# Reading a minibinder interface, residue by residue

A tryptophan on a strand, with lysines close by, is the landmark of this binding site on the lineage-specific thermal regulator protein of Methanobrevibacter. Beside it lies a largely helical surface that mixes basic, aromatic and aliphatic side chains.

Target sequence: MKNDKKVSDDESLDNEPLCDFDEKMLKHSAEGMMKRRMMIMIVLWIINKERTYGYELIKELNKGIPNDDNSKIKAVKKHFGSNRIYPMLKILEHKELIVGTWEMDKNRKIKYYETTDRGKCVLKKLKSHLANNTPPIFKEFLEENFFGN

The starting design, a 93-residue minibinder: GEIVELELDGDPDNNFYVLQLEASDKPTTATLNVNGKTETVNAIEDFDDDFVSFQVPAEVAEDLELELGETYRFLARIYEEDDVYAADLYLIN

In silico complex, binder last:
């Protein structure tokens, strides 16, 4: 969140026939934005910002997501569990975009990850690709609906 | 069969361990054969066309004496049975 009031000042939107129909579409649209390949690139991007380990990465990805059982974004939260994050880390490691190092701290074996030069190169190419291949109207949609003003 | 080297990865604080196998015909289960013991583990959601990940419950890793962060050599066999793929992984060393 978050202007956590996604519902605008027209508080009756949930009672309008069109808004009721659109709730299923909106839920599926939010789930689609968290597609597998985008998640892998987001994970790579987070690791490039700061060396980290799997548990901390999971915590950062879930930070700010409501824990309310009635939350409409509950499906997004489930995408950030260990069963999703560790396979992505292994893929990034196998492709040599990150490197993991095991460290011991009082009987705890923790694997820390940091980006490789190849991983940094991939992120630069992704940024350039998105800048060159994203239609301006798509950028306008994101700015209006996710960033405000 | 093919010889592969797999690292047992995961997070012991969340009791989560994982092995990742390179495979195009993606098995839904893997049977680990280690020093005369056999345990079957399940595939979890894949994120790449060429890899499949298996969650190894902590009690299975303990039973098979597999240690976090260690790399093991397996003879891997992938086969189709009842219209699904399965893997057999035989520890070698």

Every structure and outcome described here came from a structure prediction model, not from measurement, and real binding may differ. Each round mutated the working design, meaning the best binder up to that point.

## The binder's strands opposite Trp102

Round 1 introduced E7K on the binder's first strand, and the variant scored far below the starting design. Binder Glu7 had formed a hydrogen bond to target Trp102 and a salt bridge with target Lys111, while lying near the like-charged target Glu93. Lysine could in principle pair with Glu93, but it cannot accept a hydrogen bond from the tryptophan, and it would repel Lys111. Those costs seem to have dominated, since the model could no longer place the binder reliably.

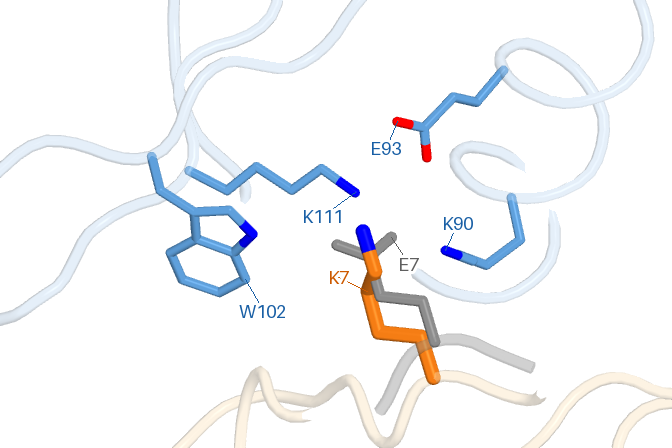
The E7K mutation, with the old side chain in gray, the new one in orange, and target Lys90, Glu93, Trp102 and Lys111 in blue. Here and below, any dashes link polar atoms that lie close in one sampled model; the text follows the consensus of the predictions, so the two can differ.

In round 2, E7Y was predicted to bind far worse than the starting design. Tyrosine is neutral and could conceivably stack against target Trp102, yet no dependable arrangement of the complex emerged. Repulsion alone was therefore unlikely to explain round 1. Both mutations removed the carboxylate that paired with target Lys111, which pointed to the acid itself as important.

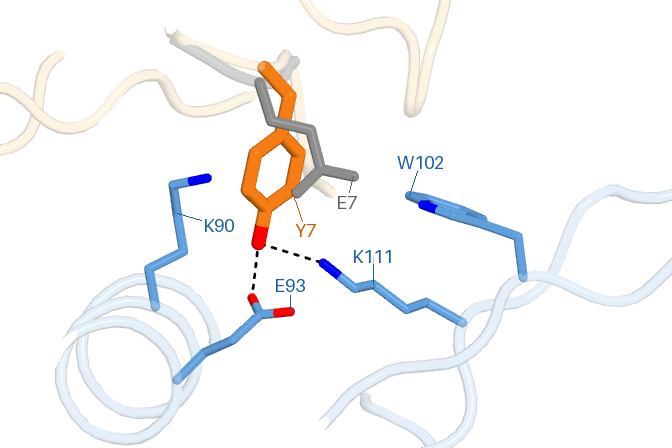
Binder mutation E7Y among target Lys90, Glu93, Trp102 and Lys111.

Round 3 combined E22R+G69V, on the second and sixth strands, and the pair underperformed heavily in silico. Binder Glu22 had only grazed target His94, and binder Gly69 had only brushed target Trp102 and Lys109, so the old contacts did little to explain why the docking became uncertain. Valine may have crowded a spot suited to glycine, or arginine may have been unwelcome near a basic surface. The two effects could not be separated.

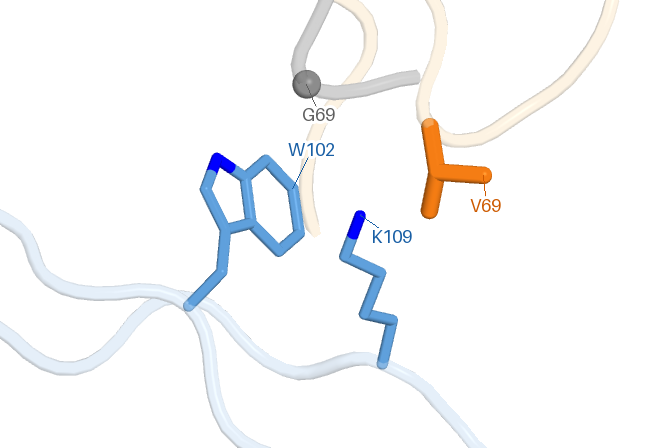
The G69V mutation beside target Trp102 and Lys109.

E7L+L68A, in round 4, was computed to be strongly unfavorable. Leucine at binder position 7 could make neither the hydrogen bond to target Trp102 nor the salt bridge with target Lys111. Binder Leu68, in a loop, had rested against the same tryptophan and made a backbone hydrogen bond to target Lys109. Alanine retains the backbone groups but offers much less nonpolar surface. The model found no convincing placement, although the loss of Glu7 might have been enough to cause that.

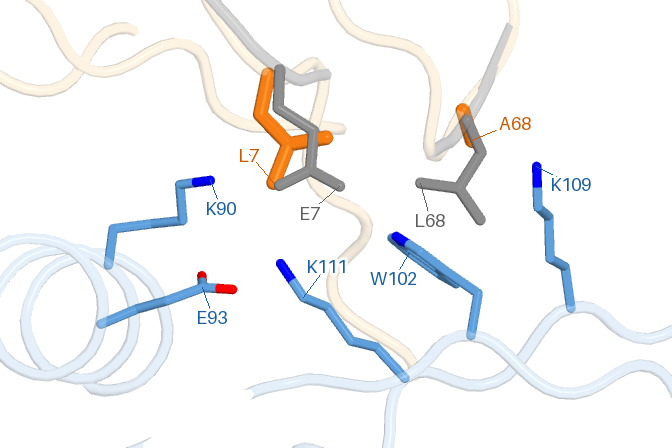
E7L+L68A laid onto the earlier design's pose, with target Lys90, Glu93, Trp102, Lys109 and Lys111.

## The helical surface around Asn83 and Arg36

Round 5 tried F16Q+E45Y, which scored below the starting design. Binder Phe16, on the second strand, had lain across target Ser82, Asn83 and Tyr86, and binder Glu45, in a loop, had formed a salt bridge with target Arg84. The mutations exchanged a broad ring for a flexible amide and removed a complementary charge. Either could have left the binder's position unresolved, as it now was. The starting sequence remained the working design.

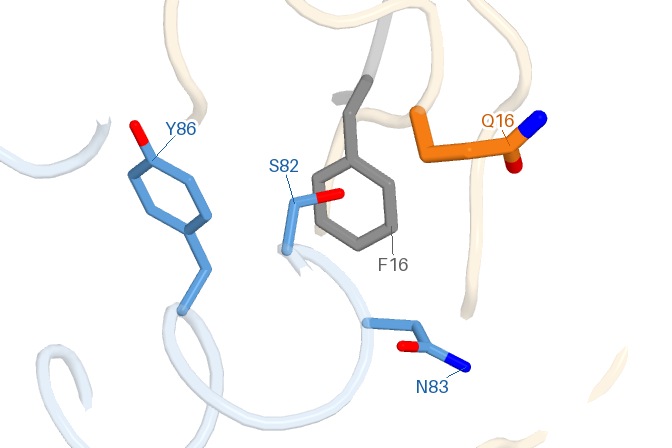
The F16Q mutation opposite target Ser82, Asn83 and Tyr86.

With F47W+Q55R in round 6, the binder outperformed the starting design in silico. Binder Phe47, in a loop, had contacted target Arg36, Ile40, Arg84, Pro87 and Met88. Trp47 concentrated on Arg36, lying against it and adding a backbone hydrogen bond. On the binder's fifth strand, Gln55 had lacked a consistent partner, and Arg55 just reached target Asn83.

Elsewhere, binder Glu7, Asp11 and Pro12 gained close contact with target Trp102, Tyr53 and Ile110, respectively, while binder Asp49 lost its salt bridge with target Arg37. An indole ring is a good partner for arginine, making Trp47 a plausible contributor, but neither mutation was tested alone. Both were carried forward in the new working design.

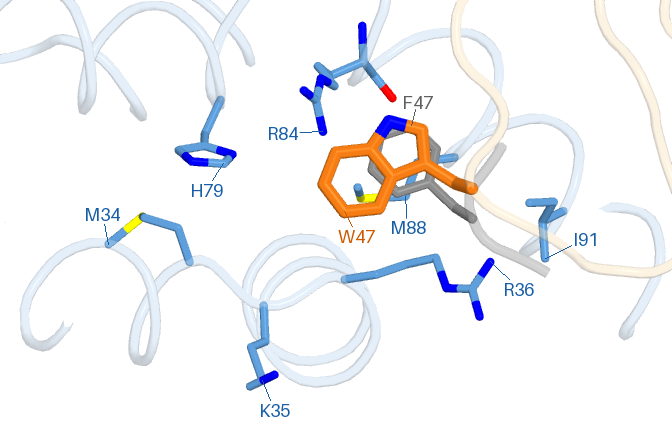
The F47W mutation with surrounding target residues, including Arg36, Arg84, Met88 and Ile91.

Round 7 placed I44V+D46P in the same loop, and the result was predicted to bind worse than the working design. Binder Ile44 had spanned target Asn83 and Pro87, whereas the shorter valine kept only Asn83. Binder position 46 made marginal contact with target Arg36 before and after. Binder Glu45 gained a salt bridge with that arginine, but binder Asp11 and Asp13 lost contacts with target Tyr53, as did binder Pro12 with target Ile110. A smaller side chain or a stiffer loop may have shifted how the binder sat.

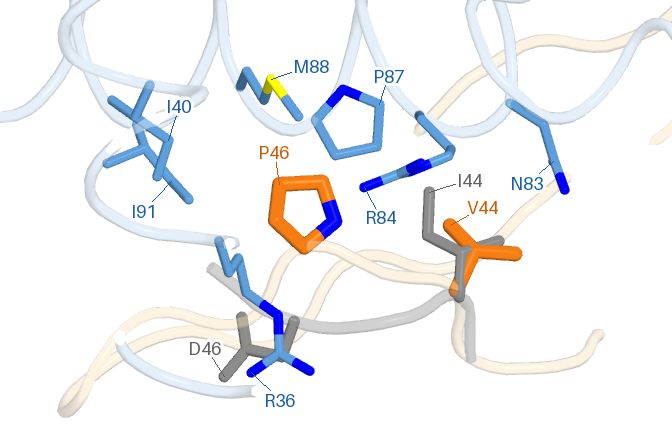
I44V+D46P, with the old binder laid onto the new pose, near target residues including Arg36, Asn83 and Pro87.

## The loops facing Tyr55 and Ile91

The loop mutation N14W, in round 8, scored far below the working design. Binder Asn14 had nestled against target Tyr55 and hydrogen-bonded to target Tyr86. With tryptophan there, the model could not settle on a binding mode. Although aromatic neighbors can welcome another ring, this spot probably suited a small polar amide and had too little room for an indole.

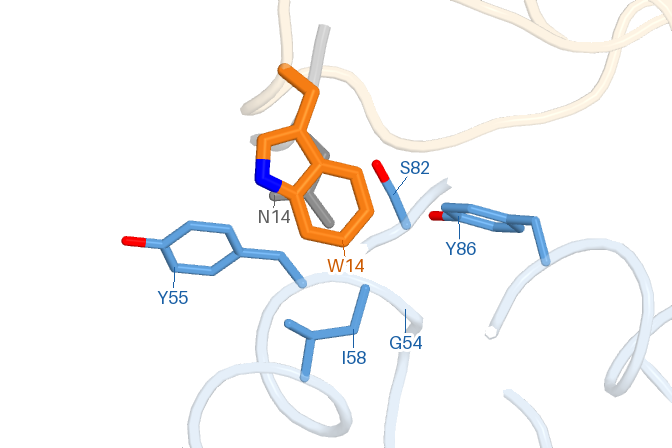
The N14W mutation near target Gly54, Tyr55, Ile58, Ser82 and Tyr86.

Round 9 tested W47G+F51L, which was computed to be probably unfavorable. Binder Trp47 had held target Arg36 through close contact and a backbone hydrogen bond, while glycine only skimmed target Arg36 and Ile91. On the fifth strand, binder Leu51 kept the contact Phe51 had made with target His94 and added Ile91. Binder Asp13 also drew against target Arg108. These gains may have partly offset the missing indole, but neither mutation was kept.

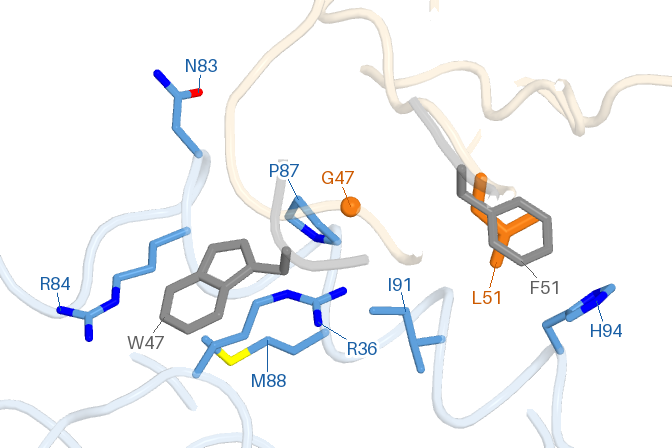
W47G+F51L with target residues including Arg36, Met88, Ile91 and His94.

In round 10, D13R underperformed the working design in silico. From its loop, binder Asp13 had lain against target Tyr53 and Tyr55, hydrogen-bonded to Tyr53 and formed a salt bridge with target Arg108. Arginine still contacted Tyr55 and pressed against Arg108, but now set one positive charge beside another. Binder Asp11 also lost its contact with Tyr53 and its hydrogen bonds to target Tyr86 and the Tyr55 backbone. The charge reversal apparently disturbed a whole polar network, which a new contact between binder Trp47 and target Pro87 did not make up for.

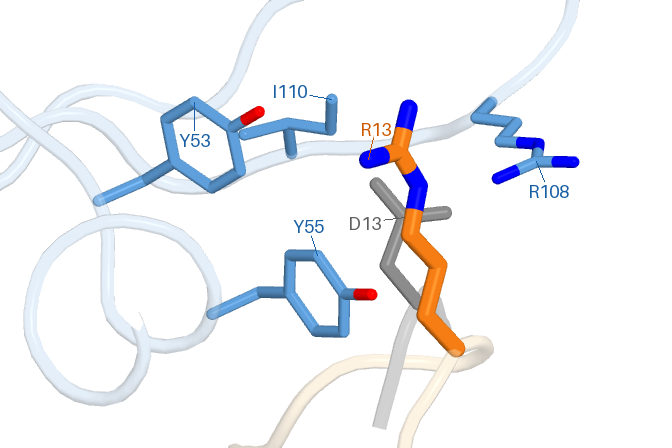
The D13R mutation among target Tyr53, Tyr55, Arg108 and Ile110.

## Tyr86, Pro87, Lys90 and their surroundings

Round 11 made V18F on the second strand, and the variant scored far above the working design. Binder Val18 had scarcely reached target Tyr86. Phenylalanine lay against target Tyr86, Pro87 and Lys90, and binder Asn14 gained close contact with Tyr86 as well. The ring probably filled space that valine had left open, meeting an aromatic side chain, a proline ring and the hydrocarbon stem of a lysine. V18F joined F47W+Q55R in the working design.

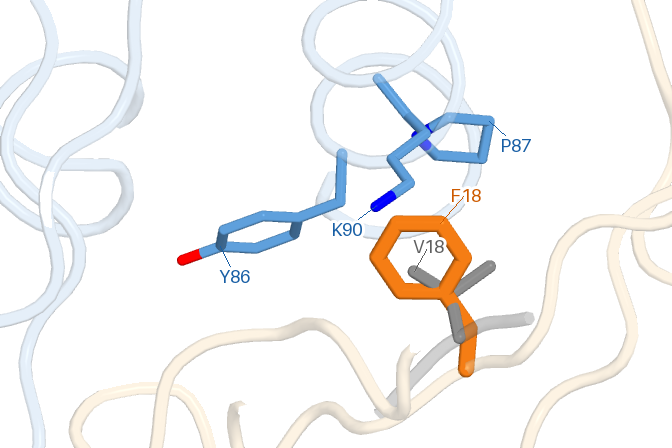
The V18F mutation facing target Tyr86, Pro87 and Lys90.

G10Q followed in round 12 and was predicted to bind far worse than this updated design. Binder Gly10, on the first strand, had made only glancing contact with target Tyr86 and Trp102, and glutamine left the binder's placement in doubt. Such slight contacts did not explain the drop. Glycine may have permitted a backbone shape or a close approach that a longer residue could not.

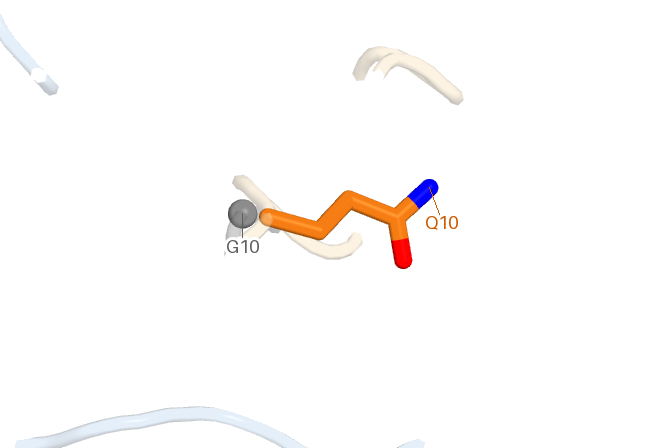
The G10Q mutation, with no target residue near enough to be drawn.

Round 13 tried F18I, which was computed to be highly unfavorable. Isoleucine retained contact with target Tyr86 and Pro87 but lost target Lys90. Binder Asp9 and Asp11 gained contacts with target Lys111 and Tyr55, respectively, without rescuing the design. Hydrophobicity alone seemed insufficient here, since isoleucine, like valine, is branched near the backbone and lacks the reach and flat face of a ring.

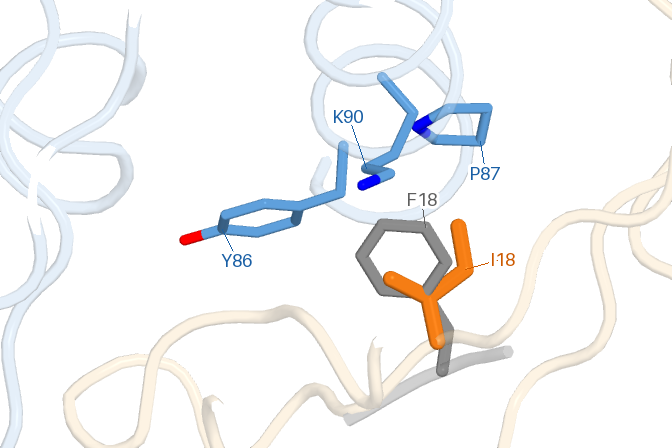
The F18I mutation against target Tyr86, Pro87 and Lys90.

In round 14, I44T+E70D underperformed in silico by a wide margin. Binder Ile44 had leaned on target Asn83, whereas threonine made only faint contact with target Asn83 and Pro87. On the binder's sixth strand, Asp70 preserved the salt bridge from Glu70 to target Lys109. Binder Phe18 gained contact with Asn83, and binder Asp46 a backbone hydrogen bond to target Arg36, but binder Asp13 let go of target Tyr53, and binder Phe16 of target Ser82. As in round 7, shrinking position 44 coincided with losses at Tyr53, although a second mutation again prevented firm attribution.

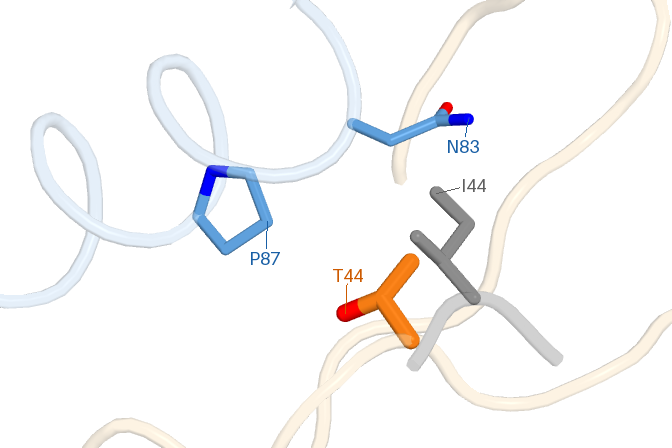
The I44T mutation next to target Asn83 and Pro87.

Round 15 introduced E7R, and the variant scored far below the working design. By then, binder Glu7 formed salt bridges with target Lys90 and Lys111, besides touching and hydrogen-bonding to target Trp102. Arginine can stack on tryptophan, but here it would face those lysines with the same charge, and no trustworthy complex was predicted. This agreed with every earlier replacement of the glutamate.

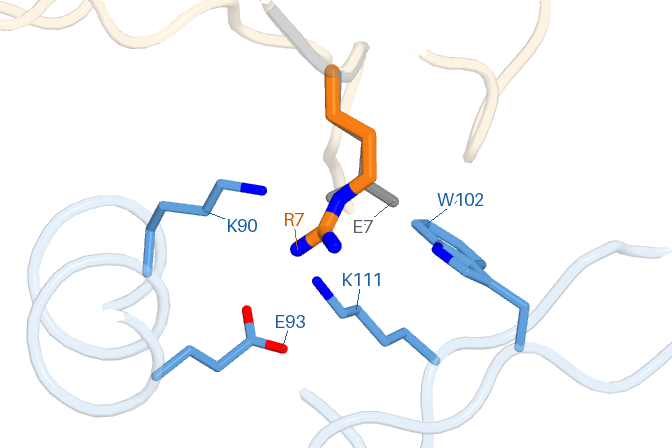
E7R laid onto the earlier design's pose, with target Lys90, Glu93, Trp102 and Lys111.

F18Y, in round 16, was predicted to bind much worse than the working design. Where binder Phe18 had covered target Tyr86, Pro87 and Lys90, tyrosine lay against target Ser82, Asn83 and Tyr86 and hydrogen-bonded to both the side chain and backbone of Asn83. Binder Glu7 and Asp9 lost their salt bridges with Lys90, and binder Asp11 its hydrogen bond to Tyr86. The hydroxyl's need for a polar partner may have drawn the ring out of place, so that the new hydrogen bonds cost more than they contributed.

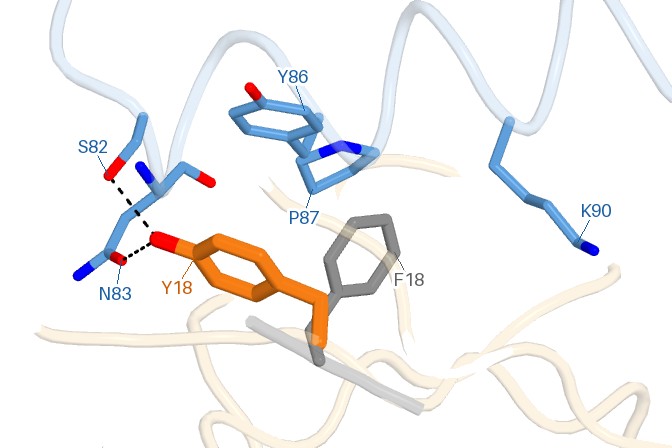
The F18Y mutation with target Ser82, Asn83, Tyr86, Pro87 and Lys90.

## The interface as a whole

The best design overall came from round 11 and carried V18F+F47W+Q55R. It scored far above the starting design, and its interface was predicted with confidence.

Final sequence: GEIVELELDGDPDNNFYFLQLEASDKPTTATLNVNGKTETVNAIEDWDDDFVSFRVPAEVAEDLELELGETYRFLARIYEEDDVYAADLYLIN

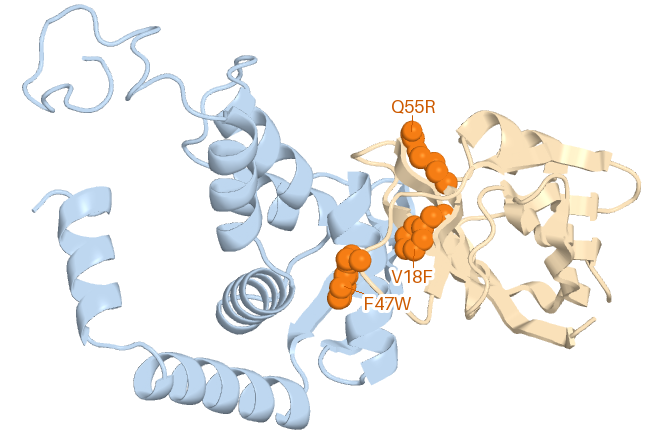
The final complex, with the target in pale blue, the binder in pale orange and the side chains that differ from the start as orange spheres.

The predictions favored a binder that met the target's basic residues with acids. Binder Glu7 and Asp9 paired with target Lys90 and Lys111, binder Asp13 with target Arg108, and binder Glu70 with target Lys109. Single mutations supported this directly at positions 7 and 13, where positive charge was computed to be unfavorable.

Against the target's helices, the predictions favored large nonpolar side chains, most clearly phenylalanine at binder position 18 over target Tyr86, Pro87 and Lys90. In the final model, binder Trp47 contacted target Arg36, Ile40, Met88 and Ile91, with binder Phe16, Ile44 and Phe51 extending the helical contact and binder Leu68 covering target Trp102. The evidence for these supporting positions came only from paired mutations.

The changes to avoid, by these predictions, were removing the acid at binder position 7, reversing the charge at 13, enlarging Gly10 or Asn14, and placing either a short branched side chain or a hydroxyl-bearing ring at 18.